# Fitting a nanobody to a hydrophobic patch bordered by arginines

A surface that mixes hydrocarbon with charge poses a chemical problem: a binder must cover the nonpolar groups without stranding polar ones away from water. Here the target was a response regulator from Desulfocurvibacter africanus, annotated with CheY-like receiver, AAA-type ATPase and DNA-binding domains. The sequence used may represent only one domain. All structures and binding effects came from computation rather than experiment.

Target sequence: MPISVLVLDSEKVFQTSVARKLRLHDIRVLTRPGFEGLKPILESLRFDALLLDAALLRASLDPLRAVLAAHPAMAVILTASSEDAAVVRQTSALVAECLVKPIHPDTLLASVERHAGEKPECAD

Starting nanobody: QVQLVESGGGLVQPGGRLRLSCAASGFTFSGGWVQWYRQSPGTERELVAAIVLKIDLTDYGDSVKGRFTISRDNAKTTVYLEMNSLKPEDTATYYCSAGVRRTSYWGRGTQVTVSS

Numbering runs sequentially along each chain and follows no antibody scheme. Initially, the nanobody's Trp33 in CDR1 lay against target Arg28, Val29, Leu30 and Leu45. CDR2 covered target Ile41, Ser44 and Leu45, while CDR3 hydrogen-bonded to the strand residue Arg28. Every substitution was made in the nanobody and judged against the template, the best design up to that step.

## Step 1. G99L

G99L in CDR3 was computed to be favorable and became the template. Glycine had only grazed target Arg28, whereas leucine packed against both Arg28 and Pro2. The binder's Trp33 also reached target Phe47, although Ala98 lost its backbone hydrogen bond to Arg28. Proline rings and arginine stems offer nonpolar surface, and covering it probably outweighed that loss.

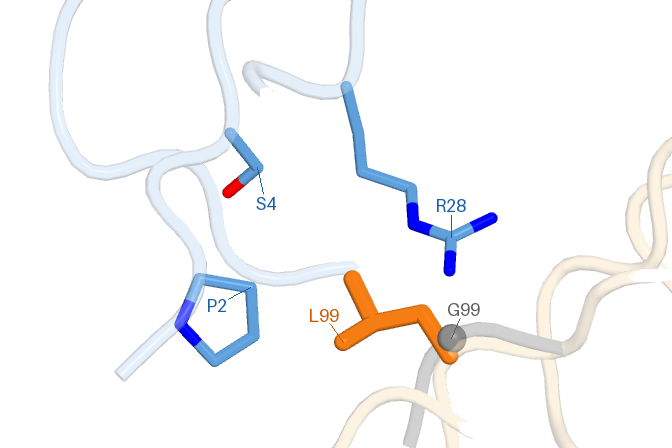
G99L beside target Pro2, Ser4 and Arg28, with the old side chain gray, the new one orange and target residues blue. The close-ups each come from a single predicted structure, whose polar contacts are dashed; the discussion ignores those that don't recur across predictions.

## Step 2. I55L/S97T/L99A

I55L/S97T/L99A was computed to be strongly unfavorable. In CDR2, Leu55 still met target Pro40 and Ile41, and in CDR3, Thr97 kept the hydrogen bond to Arg28. The shorter Ala99 no longer reached Pro2, a plausible cost, though the three effects could not be separated.

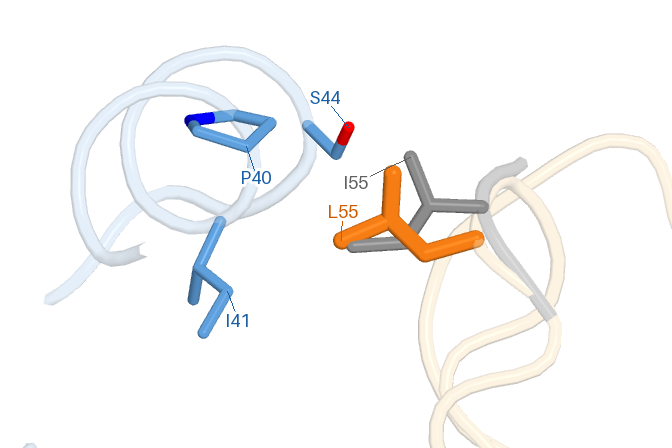
I55L near target Pro40, Ile41 and Ser44.

## Step 3. L57N

For L57N in CDR2, the computed effect was very unfavorable. Leucine had rested on target Leu30 and Ile41, and the variant yielded no reliable binding geometry. A polar amide was presumably a poor partner for those aliphatic side chains.

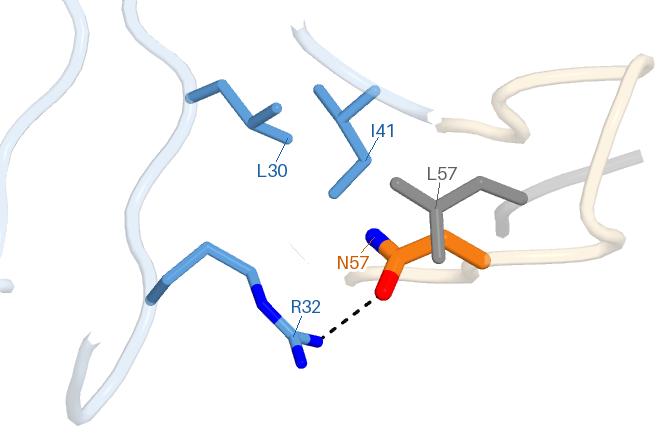
L57N near target Leu30, Arg32 and Ile41.

## Step 4. S97L

S97L was computed to be highly unfavorable. Leucine touched target Arg28 but could not reproduce serine's hydrogen bond. The binder's Gln35 and Ser104 also lost their bonds to Arg28, and Leu99 slipped off target Pro2, suggesting that the added bulk disturbed its neighbors.

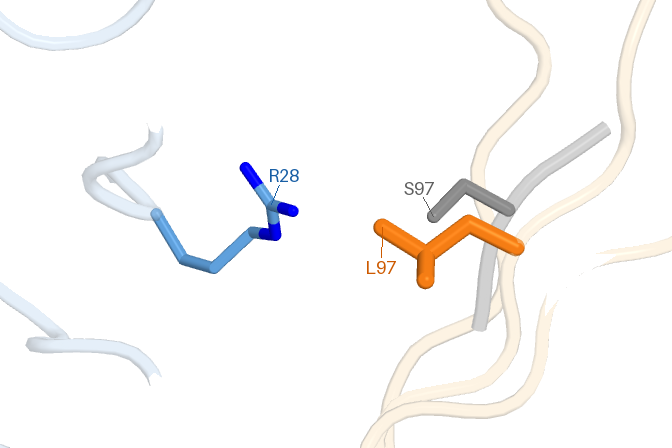
S97L beside target Arg28.

## Step 5. S104G

S104G in CDR3 gave a favorable computed change and was carried forward. Serine had hydrogen-bonded to target Arg28, while glycine only brushed Arg28 and Pro2. The binder's Gln35 lost its Arg28 bond too, but framework Glu44 regained a salt bridge with target Arg20. Removing the side chain may have let the nanobody settle more comfortably.

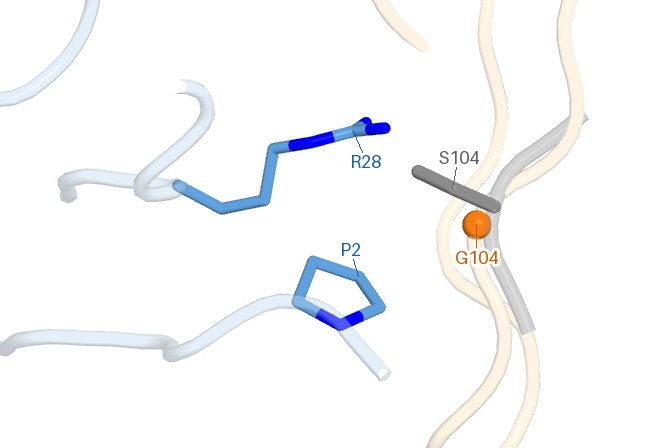
S104G beside target Pro2 and Arg28.

## Step 6. S30G/W33Y/L99G

Together, S30G/W33Y/L99G were computed to be very unfavorable, and the complex could not be modelled with confidence. The binder's Ser30 in CDR1 had made no consistent contact, but Trp33 and Leu99 had covered the target's Arg28 strand and nearby loops. Shrinking both probably sacrificed packing.

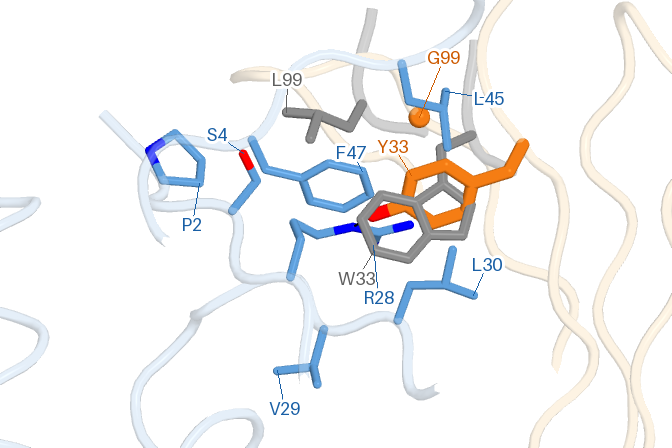
W33Y and L99G near target Pro2, Arg28, Val29, Leu30, Leu45 and Phe47.

## Step 7. A98S

A98S in CDR3 was computed to be unfavorable. Alanine and serine alike made only glancing contact with target Arg28, so the contacts did not explain the decline.

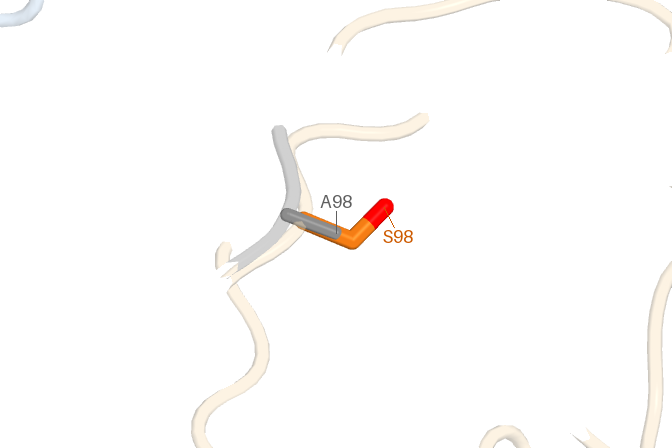
A98S, with no target residue close enough to be drawn.

## Step 8. L99K

The computed result of L99K was strongly unfavorable. Lysine retained leucine's packing on target Pro2 and Arg28 and added hydrogen bonds to Ser4 and the Pro2 backbone. The binder's Ala98 also recovered its backbone bond to Arg28. These gains may not have repaid the cost of partly burying a positive charge beside an arginine.

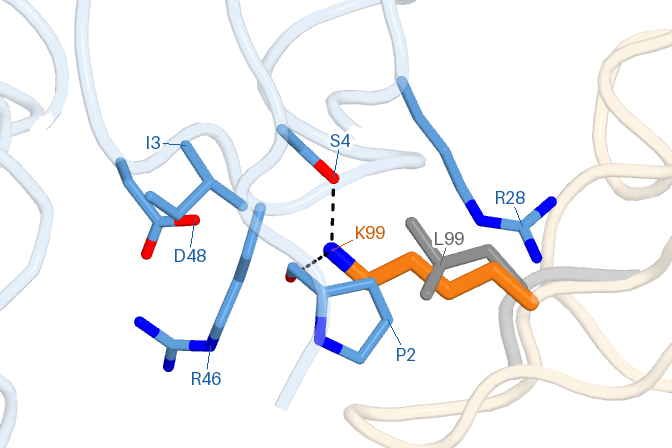
L99K among target Pro2, Ser4, Arg28, Arg46 and Asp48.

## Step 9. V52I/A98L/T103D

V52I/A98L/T103D was computed to be favorable, and all three substitutions entered the template. In CDR2, Ile52 packed on target Leu45 as valine had. In CDR3, positions 98 and 103 remained marginal to target Arg28 and Pro2, respectively. The binder's Leu57 lost contact with target Leu30. Nothing in these contacts accounted for the gain, and no single substitution could be credited.

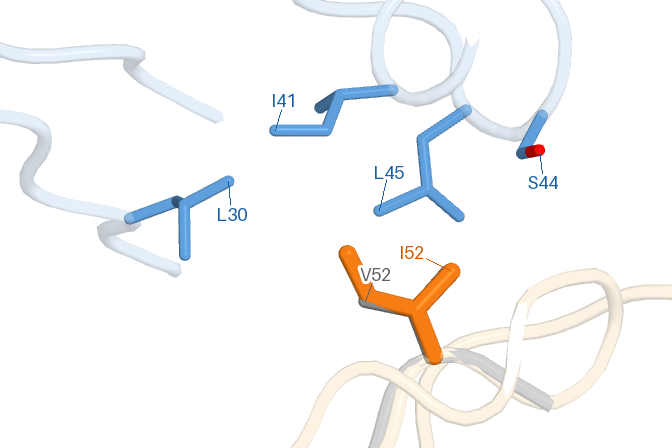
V52I near target Leu30, Ile41, Ser44 and Leu45.

## Step 10. L99G

The reversion L99G was computed to be highly unfavorable. Glycine gave up the packing on target Pro2 and scarcely reached Arg28. A restored hydrogen bond from the binder's Gln35 to Arg28 evidently did not compensate, in agreement with step 1.

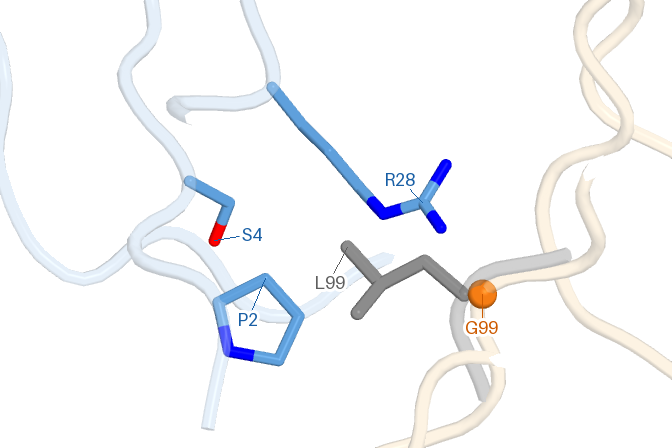
L99G beside target Pro2, Ser4 and Arg28.

## Step 11. W33F/I52V/G104N

With W33F/I52V/G104N, the computed change was very unfavorable. Phe33 kept target Val29, Leu30 and Leu45 but lost tryptophan's reach to Arg28 and Phe47. Val52 added contact with target Leu30, and the binder's Leu57 met Arg32. Asn104 pressed against target Pro2 and Arg28, while Leu99 left Pro2. Either the smaller ring or crowding in CDR3 could have contributed.

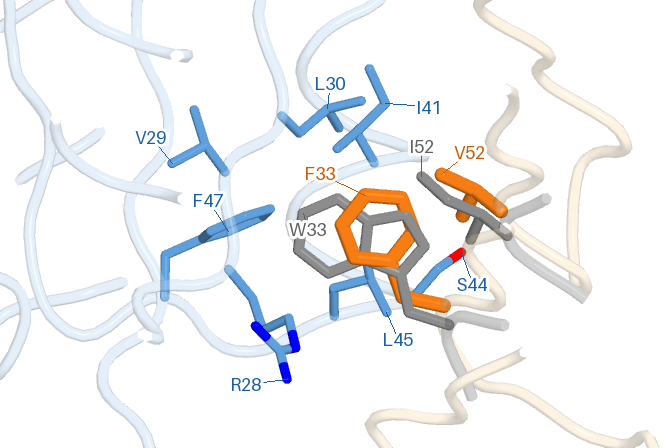
W33F and I52V near target Arg28, Val29, Leu30, Leu45 and Phe47.

## Step 12. R102Y

R102Y in CDR3 was computed to be roughly neutral, so the template kept arginine. Both residues packed on target Met1. Arginine formed a salt bridge with target Asp48 but lay near the like-charged Arg46, whereas tyrosine lost the bridge and packed on Arg46. The lost attraction and relieved repulsion may have cancelled.

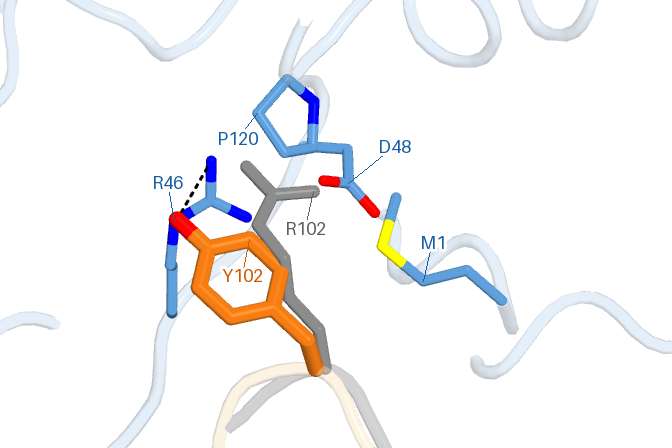
R102Y near target Met1, Arg46 and Asp48.

## Step 13. I55W

I55W was computed to be strongly unfavorable and left the binding mode uncertain. Isoleucine had fitted against Pro40 and Ile41 on a target helix. The indole was possibly too large for that spot, despite being hydrophobic.

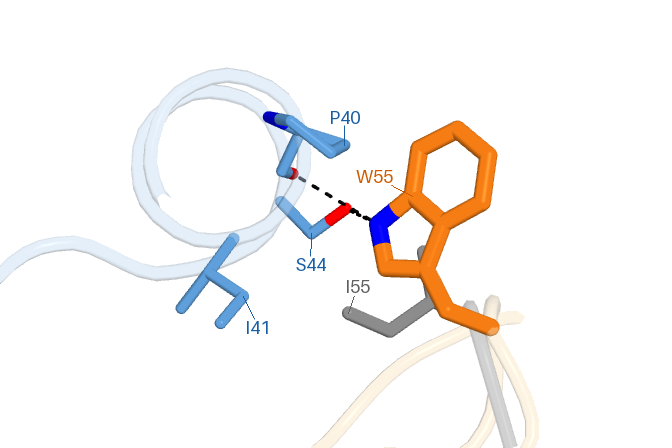
I55W near target Pro40, Ile41 and Ser44.

## Step 14. I52P

A large unfavorable effect was computed for I52P. Proline still touched target Leu45, and the binder's Asp59 gained a salt bridge with Arg23. However, Trp33 lost target Phe47, and Glu44 lost its bridge to Arg20. Proline's constrained backbone may have reshaped CDR2 and shifted the nanobody.

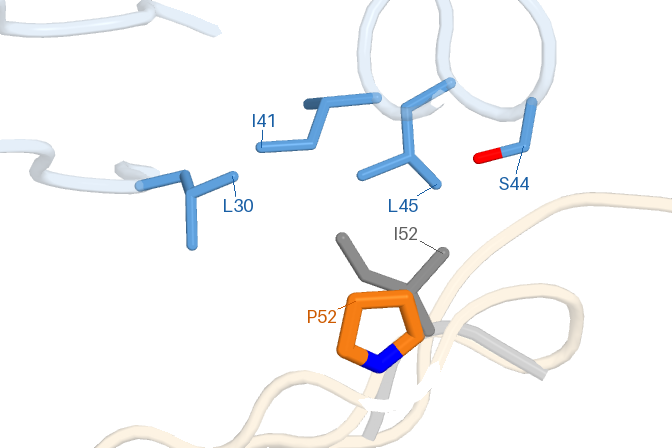
I52P near target Leu30, Ile41, Ser44 and Leu45.

## Step 15. S97D

S97D was computed to be very unfavorable. Serine's hydrogen bond to target Arg28 became a salt bridge, while the binder's Trp33 gained a backbone bond to that arginine and Gln35 packed on it. The contacts alone suggested no loss, but stripping water from a carboxylate can cost more than an ion pair returns.

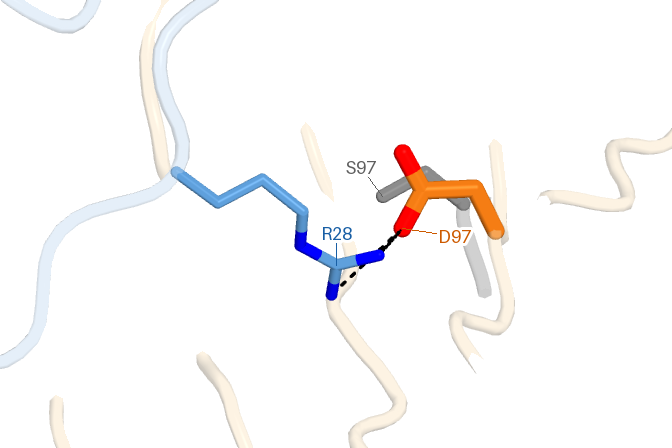
S97D beside target Arg28.

## Step 16. I52Y/L99G/G104S

I52Y/L99G/G104S had a strongly unfavorable computed effect, and no dependable complex emerged. It placed a large ring where isoleucine had met target Leu45, removed the leucine covering Pro2 and Arg28, and restored the neighboring serine. Earlier steps had disfavored both Gly99 and Ser104, so tyrosine's share was unclear.

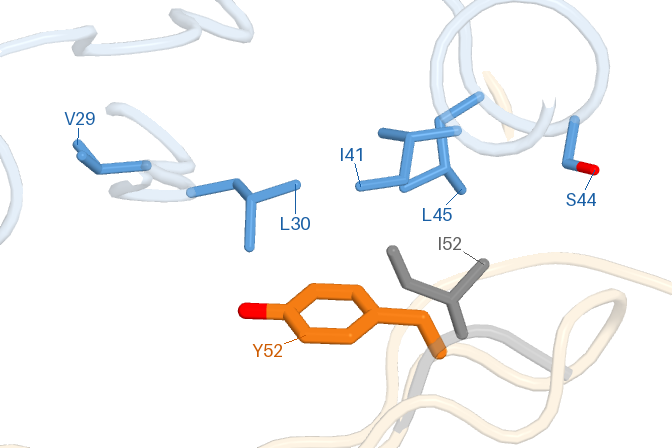
I52Y near target Val29, Leu30, Ile41 and Leu45.

## Step 17. I52Y/L57F/S97T

I52Y/L57F/S97T was computed to be highly unfavorable, with no well-defined placement on the target. Aromatic rings replaced the aliphatic groups facing target Leu45 and Ile41, and a methyl was added beside the hydroxyl that had bonded Arg28. Crowding was plausible but could not be assigned to any one site.

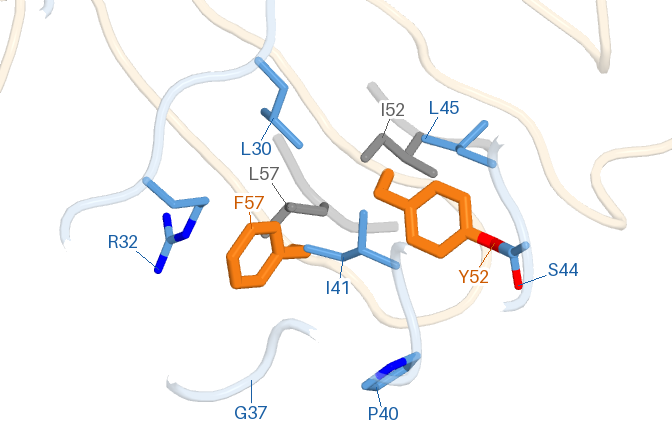
I52Y and L57F near target Leu30, Arg32, Ile41 and Leu45.

## Step 18. L98A/L99G/G104S

Restoring the original residues with L98A/L99G/G104S was computed to be very unfavorable. The Ala98 backbone, Ser104 and Gln35 all regained hydrogen bonds to target Arg28, and Ser104 touched Pro2, but the packing of Leu99 was gone. Again, extra hydrogen bonds seemed a poor exchange for nonpolar coverage.

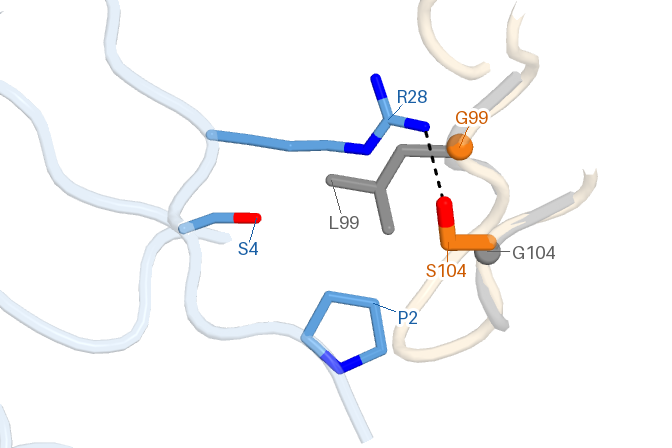
L99G and G104S beside target Pro2, Ser4 and Arg28.

## Step 19. K54G/L57M/S97I

For K54G/L57M/S97I, the computed outcome was strongly unfavorable, and the docking geometry was unresolved. The substitutions removed the CDR2 lysine that lay on target Ser44, put a more flexible chain where leucine had met Ile41, and eliminated the hydroxyl bonding Arg28. The last change echoed step 4, though it was not isolated here.

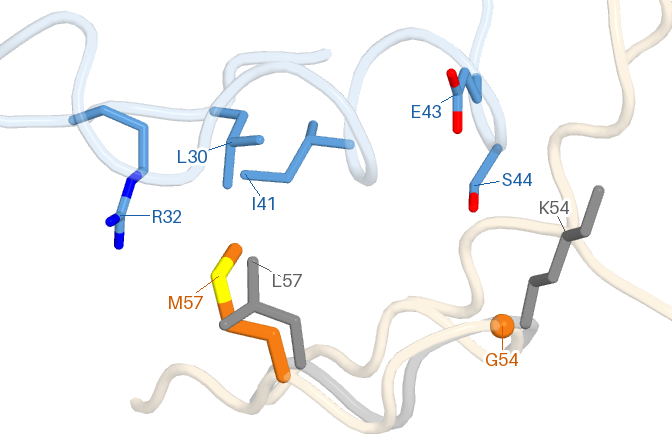
L57M and K54G near target Leu30, Ile41, Glu43 and Ser44.

## The resulting design

The best design was the template from step 9, carrying V52I/A98L/G99L/T103D/S104G. It was computed to be far more favorable than the starting nanobody, with a confidently predicted interface.

Final nanobody: QVQLVESGGGLVQPGGRLRLSCAASGFTFSGGWVQWYRQSPGTERELVAAIILKIDLTDYGDSVKGRFTISRDNAKTTVYLEMNSLKPEDTATYYCSLLVRRDGYWGRGTQVTVSS

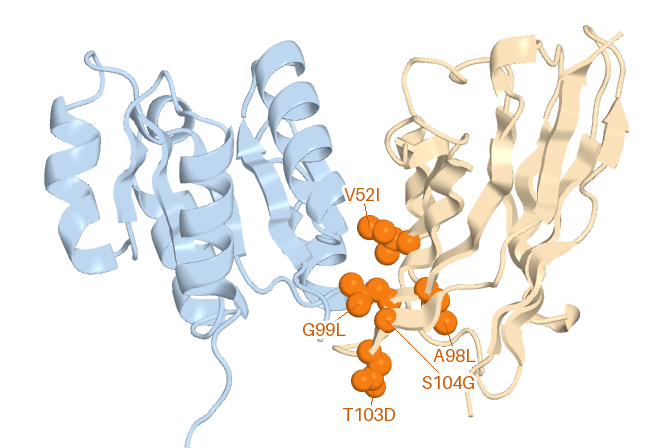
The final complex, with the target pale blue, the binder pale orange and side chains that differ from the start shown as orange spheres.

## What the predictions favored

The modelled interface centered on target Arg28 and the adjoining hydrophobic patch. Around Arg28, the predictions favored leucine at binder position 99 to cover Pro2 as well, a small neutral serine at 97 for hydrogen bonding, and glycine at 104. Trp33 spanned target Arg28 through Leu30, Leu45 and Phe47, although its replacements were tested only in combinations.

In CDR2, the favored side chains were medium-sized and aliphatic: Ile52 on target Leu45, Ile55 on Pro40 and Ile41, and Leu57 on Ile41. At the edges, binder Glu44 paired with target Arg20 and Asp62 with Lys12, though neither was varied. Position 102 accepted arginine or tyrosine.

The predictions argued against glycine or lysine at 99, leucine or aspartate at 97, serine at 98, proline at 52, tryptophan at 55 and asparagine at 57. Overall, they favored well-fitted nonpolar packing over additional hydrogen bonds or charges around target Arg28.